Q: What are the two sequences?

A: The target, a bacterial DUF721 domain-containing protein: MSFQTLKKTLLTSSLITKHGLRKQIEAAVVVEEAQKTLAKVCDDAVAERVRAHSVRAGILVYVTASSPAASEVRARAGEIVRHLAKVLGTTVVKTIIVRIS

The starting nanobody, numbered sequentially along its chain: QVQLVESGGGLVQTGDSLRLSCAASGRTSRINLMGWFRQAPGKERELVAAITSSGRNTYYADFAKGRFTISRDNAKNMLYLRMSSLKPEDTAVYYCAAARLLISGGGSEFEEYWGQGTQVTVSS

Co-folded model of the target and the binder:
Amino acid sequence: MSFQTLKKTLLTSSLITKHGLRKQIEAAVVVEEAQKTLAKVCDDAVAERVRAHSVRAGILVYVTASSPAASEVRARAGEIVRHLAKVLGTTVVKTIIVRIS
Amino acid sequence: QVQLVESGGGLVQTGDSLRLSCAASGRTSRINLMGWFRQAPGKERELVAAITSSGRNTYYADFAKGRFTISRDNAKNMLYLRMSSLKPEDTAVYYCAAARLLISGGGSEFEEYWGQGTQVTVSS
């Protein structure tokens, strides 16, 4: 079963939506999973030098000061997207952008 | 399967502090959000605070800001709520919740798991 609602309740979903936090929490969760994904797909050295920054409209932005780290992330972008789909249960990230700062 | 067990509730006086604990067990690796909710008699269950799996992002209901602190210890699979400056209005059953965010189709859902709750009673 790929979708499970064991104790899903209208009250819990309604309370989060009522506080205006739903989209904010969703984005934060995606960014945190994206950060974890760097260590799993690339390696710890890349994960230390690259930060998952934001997600909007299926575009995940990573930021780094390291051109070699940026190149590694770009080379593995497809793997990162596939891993995020597996962890989050759907394809929430379609495109990865890496910005050098 | 995720199991959540709350502890640390009890009877305290106005102005006291109390720390609630929640032990998570089972298949916790996919949990990406945890939180505390409370329900007073005759009222709807309401969010107190939420925290993401890394511990870096926290969210508080207005009544909790400045008085309550949510935190977690990922090595021990523990979630905490430190409550200070307690008031009689804080009297409620406090529930630990854990969720896995799922995004499918044109929307998103949380798979949620709940503890059985711990009573907090604040006397005058």

Q: Where does the nanobody sit?

A: On a mostly helical surface. CDR1 touches target Ile25 and Val29, CDR2 gathers around target Glu32, and CDR3 spans target Thr12, Arg22, Glu26 and the loop carrying Val92. All structures and outcomes here are computed, not measured in an assay.

Q: What does L33R/Y59F do?

A: Predicted affinity falls sharply. Binder Leu33 in CDR1 and Tyr59 in CDR2 both rest on target Ile25 beforehand; the variant has no reliable pose. Arginine may suit that greasy spot poorly, though losing the tyrosine hydroxyl could also matter.

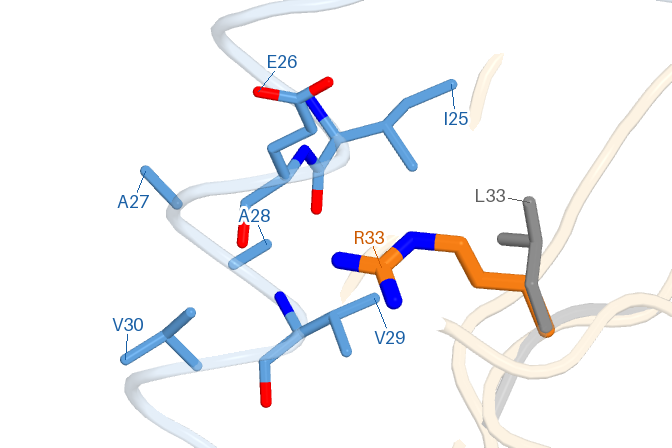
L33R near target Ile25 and Val29, overlaid on the earlier pose, with the old side chain gray, the new orange and target residues blue. Dashes in these pictures mark polar contacts in a single prediction; the text goes by what most predictions agree on, which may be fewer bonds.

Q: And T52S/S108D/E112S?

A: It is expected to hurt badly. The original residues hydrogen-bond to the target: Thr52 to Glu32, Ser108 to Arg22 and Glu26, and Glu112 to Thr12. The variant cannot be placed confidently, but an aspartate beside target Glu26 plausibly brings repulsion.

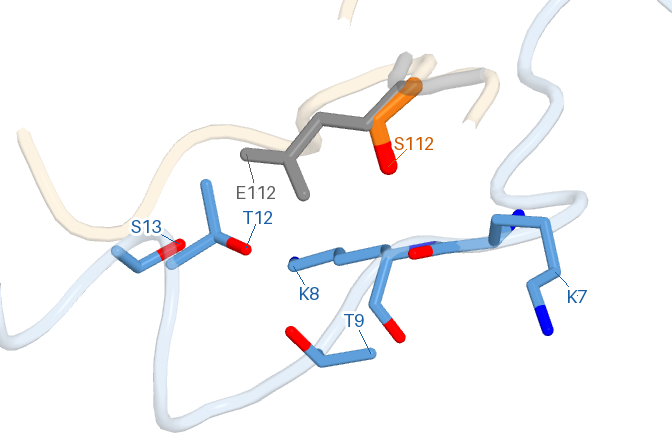
E112S near target Lys8 and Thr12, overlaid on the earlier pose.

Q: How does L33Y/S53Y/S104G fare?

A: Predicted binding weakens. Tyrosines replace binder Leu33, against target Ile25, and Ser53, bonded to target Glu32 and Lys36; binder Ser104 only grazes target Thr90. With the new pose uncertain, the cause stays open.

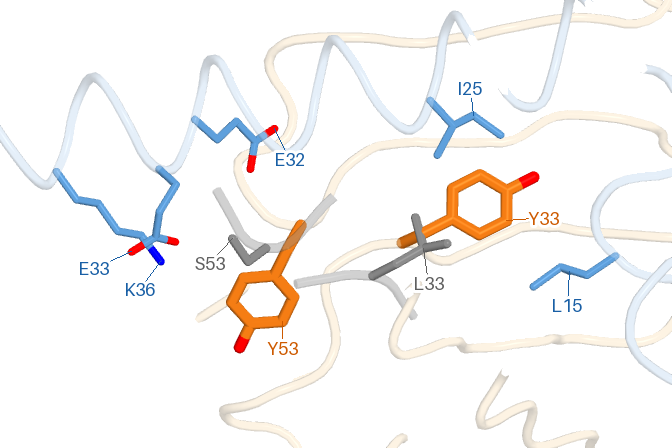
S53Y and L33Y with target Ile25, Glu32 and Lys36.

Q: What about L33P/L101Q/L102Y?

A: Predicted affinity drops steeply. These leucines lie against target Ile25, against Glu26 and Val29, and loosely near Leu88, respectively. No dependable pose emerges; proline may distort CDR1, and glutamine may be too polar for target Val29.

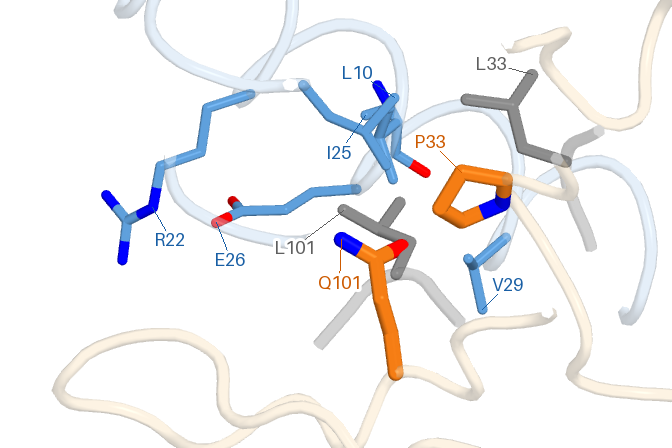
L101Q and L33P with target Ile25, Glu26 and Val29.

Q: What comes of N57R/E109W?

A: The pair is expected to hurt. Binder Asn57 rests on target Ala28 and hydrogen-bonds to Glu32, while binder Glu109 brushes target Arg22. Both replacements are bulkier and might crowd the site, but their placement is unresolved.

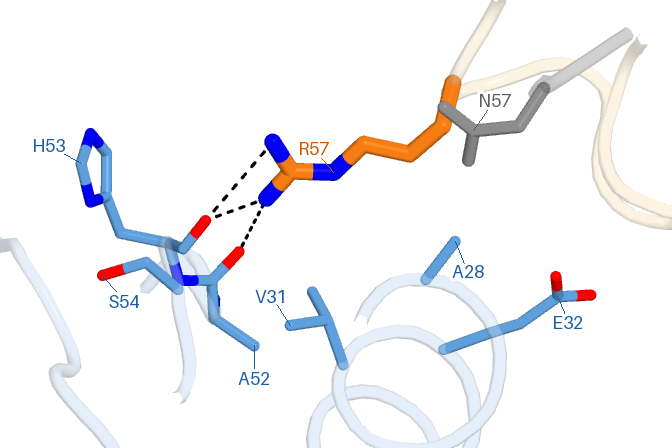
N57R with target Ala28, Val31 and Glu32.

Q: What does S53W/E112D do?

A: Predicted affinity rises, making this the running best. In CDR3, the shorter Asp112 keeps the hydrogen bond to target Thr12, adds one to its backbone and touches target Lys8. Binder Phe110 also meets that threonine. Trp53 gives up serine's bonds to target Glu32 and Lys36, so the gain may lie around Thr12, though neither edit is isolated.

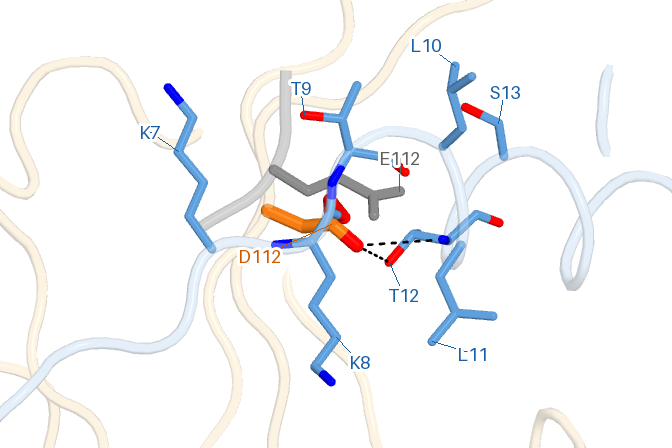
E112D with target Lys8, Leu11 and Thr12.

Q: And L101N/S108E?

A: This is predicted to weaken binding greatly. Binder Leu101 and Ser108 both contact target Glu26 beforehand, and no trustworthy pose remains. Glutamate could repel that acid, while asparagine offers target Val29 little nonpolar surface.

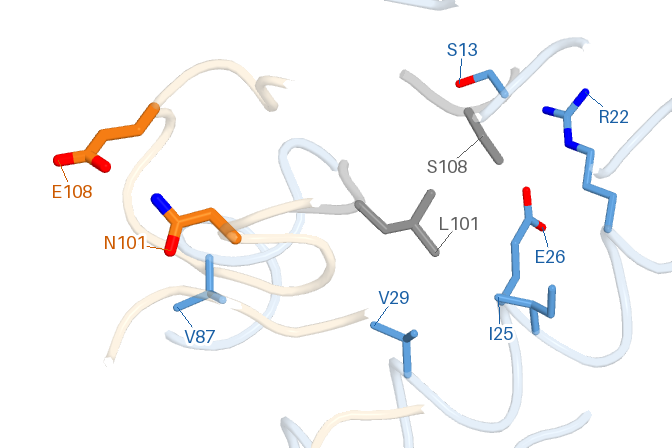
S108E and L101N near target Arg22, Glu26 and Val29, overlaid on the earlier pose.

Q: How about Y59V/A99D/G105S?

A: A large fall in affinity is predicted. Binder Tyr59 covers target Leu21, Gln24 and Ile25, whereas Ala99 and Gly105 in CDR3 only skim the target. Valine probably covers less, but the new arrangement is uncertain.

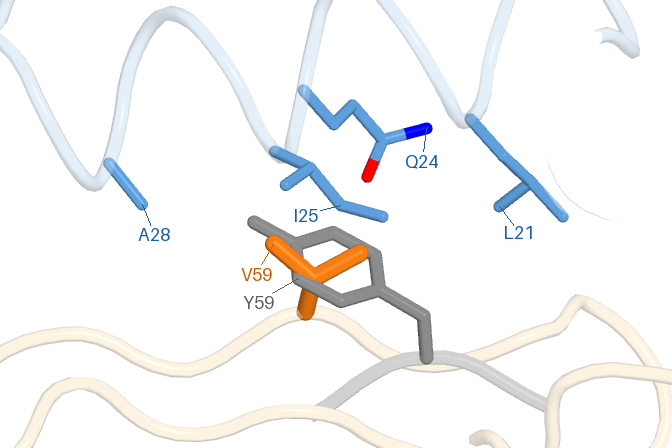
Y59V with target Leu21, Gln24 and Ile25.

Q: What happens with L102R/I103F/E109Q?

A: These CDR3 edits are expected to help, and all enter the running best. Phe103 keeps isoleucine's backbone bond to target Leu88 and its contact with Val92, and adds packing against target Val30 and Leu88. The ring plausibly fills this hydrophobic patch better. Arg102 stays peripheral, and Gln109 touches target Leu10 as glutamate does.

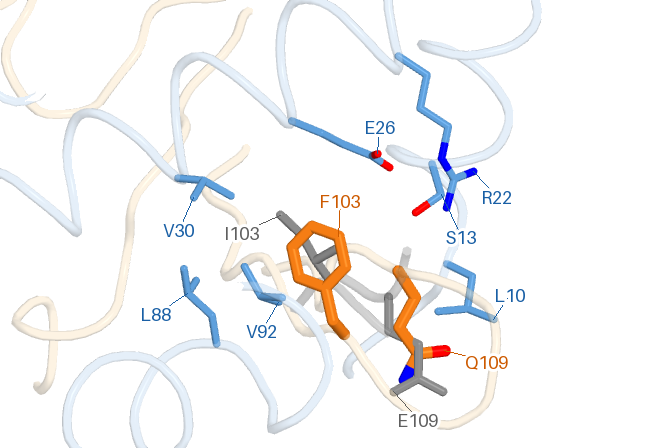
I103F and E109Q with target Leu10, Val30, Leu88 and Val92.

Q: And W53G/L101I?

A: Predicted binding strengthens, and both edits carry forward. Gly53, like tryptophan, hardly meets target Glu32. Ile101 trades leucine's packing on target Glu26 and Val29 for glancing contacts, so the contacts do not explain the gain.

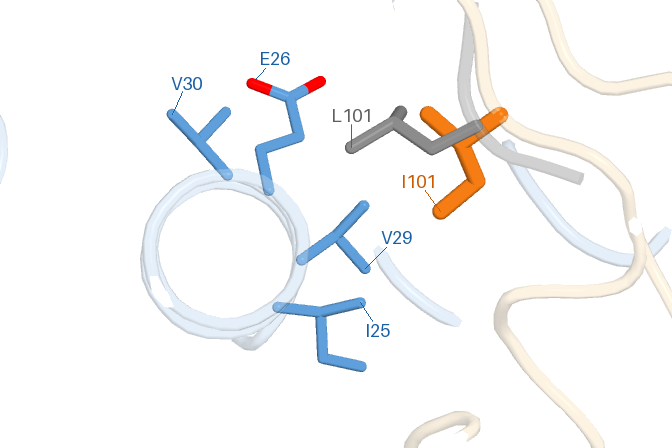
L101I with target Ile25, Glu26 and Val29.

Q: What does Y59V/S108T do?

A: It is expected to hurt considerably. Val59 keeps target Ile25 and touches Gln24 but loses Leu21. Thr108 keeps the bond to target Glu26 but loses those to Arg22. New packing from binder Leu47, Ala50 and Thr52 apparently cannot compensate.

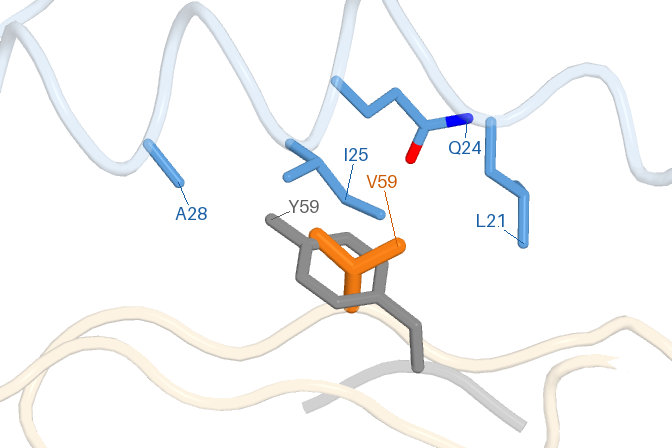
Y59V with target Leu21, Gln24, Ile25 and Ala28.

Q: What about A99S/R102L?

A: Predicted affinity is about level, so the running best stands. Ser99 gains a hydrogen bond to target Thr12, and Leu102 settles against target Leu88. Both replace marginal contacts, yet bring no net benefit.

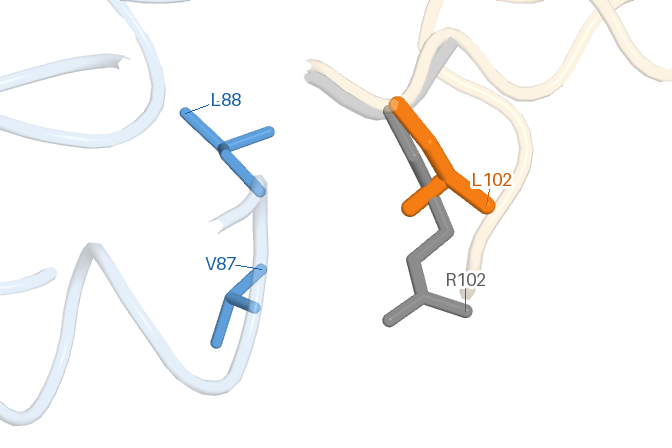
R102L with target Val87 and Leu88.

Q: How does T52S/S54D/F110W fare?

A: Predicted binding is much weaker. Trp110 extends phenylalanine's contacts to target Ile16, Arg22 and Glu26. In CDR2, however, Ser52 loses steady contact, Asp54 puts a negative charge beside target Glu32, and binder Asn57 loses its bond to that acid. Disrupting this network likely outweighs the added packing.

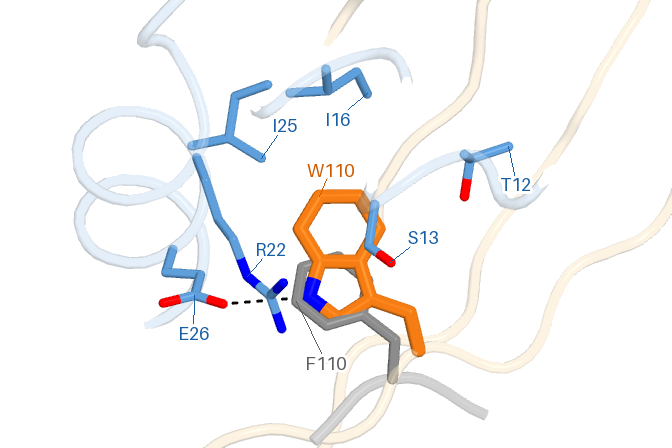
F110W with target Thr12, Ile16, Arg22 and Glu26.

Q: And T52L/D112E?

A: Predicted affinity falls. Leu52 lies against target Ala28, Val29 and Glu32 but lacks threonine's hydrogen-bonding hydroxyl, and binder Asn57 loses its contacts. Glu112 spreads along target Lys8 to Leu11 and bonds to the backbone, but no longer to the target's Thr12 side chain. Either loss could matter.

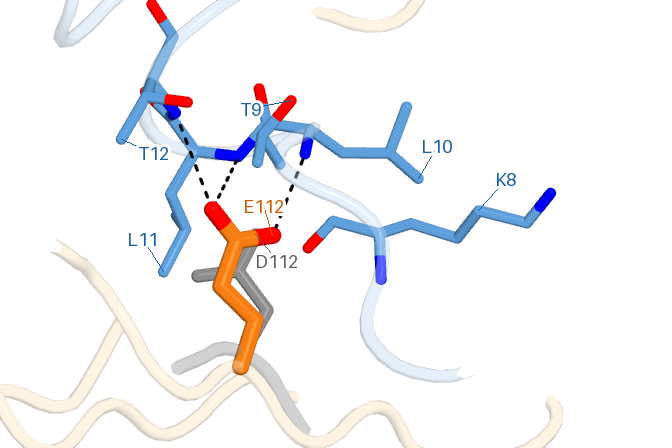
D112E with target Lys8, Leu11 and Thr12.

Q: What does F103I/D112E do?

A: Restoring these starting residues is expected to hurt greatly. Ile103 keeps the backbone bond but loses packing on target Val30 and Leu88. Glu112 still bonds to target Thr12, yet binder framework residues Phe37 and Trp114 lose touch with it, perhaps because the longer acid alters the fit.

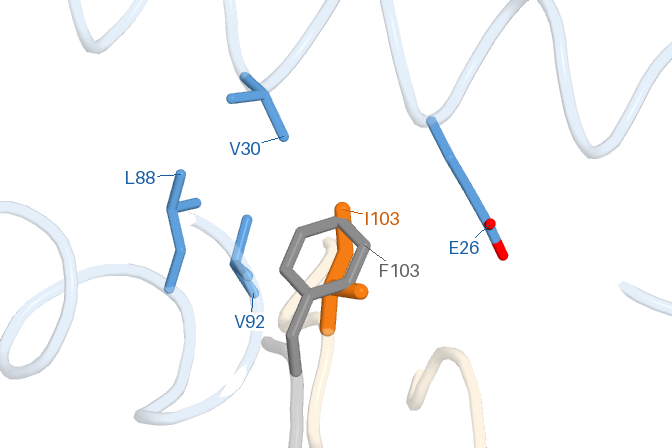
F103I with target Glu26, Val30, Leu88 and Val92.

Q: What about F103M/D112L?

A: Predicted affinity falls steeply. Met103 reaches target Val29 and bonds to the Thr90 backbone, but stops packing against target Leu88. Leu112 cannot replace aspartate's hydrogen bonds to target Thr12. The pose shifts, and binder Glu44 loses its salt bridge to target Lys18.

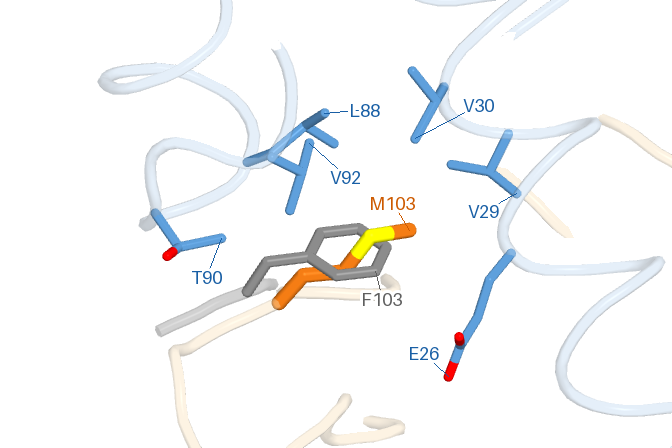
F103M with target Val29, Val30, Leu88 and Thr90.

Q: And N57I/R102I?

A: The pair is predicted to weaken binding markedly. Ile57 still rests on target Ala28 but cannot hydrogen-bond to Glu32, while Ile102 remains marginal near target Leu88. The missing bond is the likelier cause, despite new contacts from binder Thr52 and Tyr59.

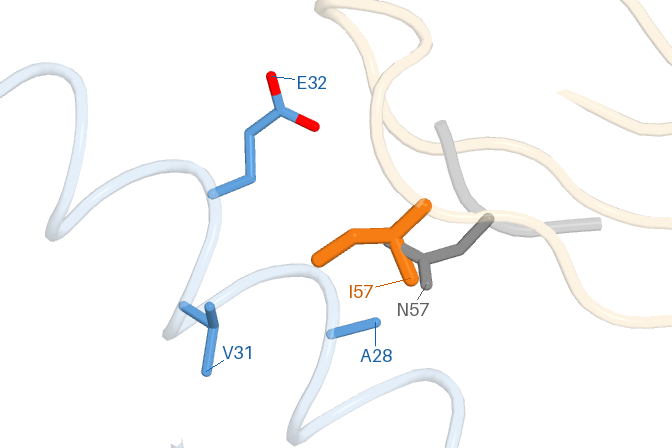
N57I with target Ala28, Val31 and Glu32.

Q: Which design is best overall?

A: The one carrying S53G/L101I/L102R/I103F/E109Q/E112D. It has a confidently modelled interface and is predicted to bind far better than the start.

Its sequence: QVQLVESGGGLVQTGDSLRLSCAASGRTSRINLMGWFRQAPGKERELVAAITGSGRNTYYADFAKGRFTISRDNAKNMLYLRMSSLKPEDTAVYYCAAARIRFSGGGSQFEDYWGQGTQVTVSS

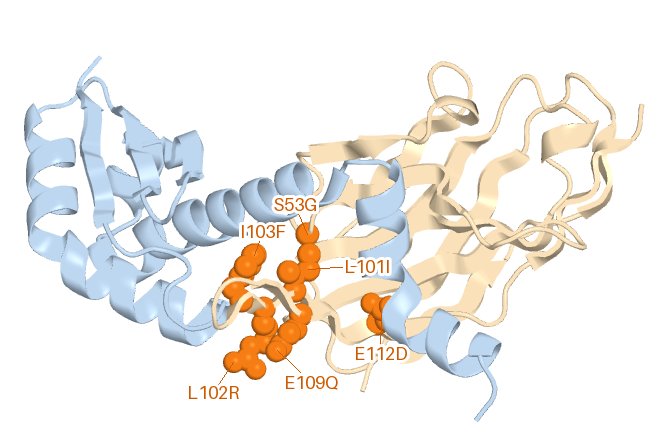
The final complex, with the target pale blue, the binder pale orange and side chains differing from the start as orange spheres.

Q: What does this target want from a binder?

A: The predictions favor small, neutral hydrogen-bond donors at its acids: binder Thr52, Ser54 and Asn57 around target Glu32, and binder Ser108 between target Arg22 and Glu26. At target Thr12 they favor a short acid, binder Asp112, with binder Phe37, Phe110 and Trp114 packed nearby.

The hydrophobic surfaces appear to want binder Phe103 against target Val30, Leu88 and Val92, and binder Leu33 and Tyr59 over target Ile25. Binder positions 53 and 102 seem more tolerant.

The predictions disfavor acids beside target Glu26 or Glu32, polar residues at binder position 101, and trading the hydrogen bonds at binder positions 52, 57 or 112 for nonpolar contact. Because the edits come in groups, each preference remains an inference.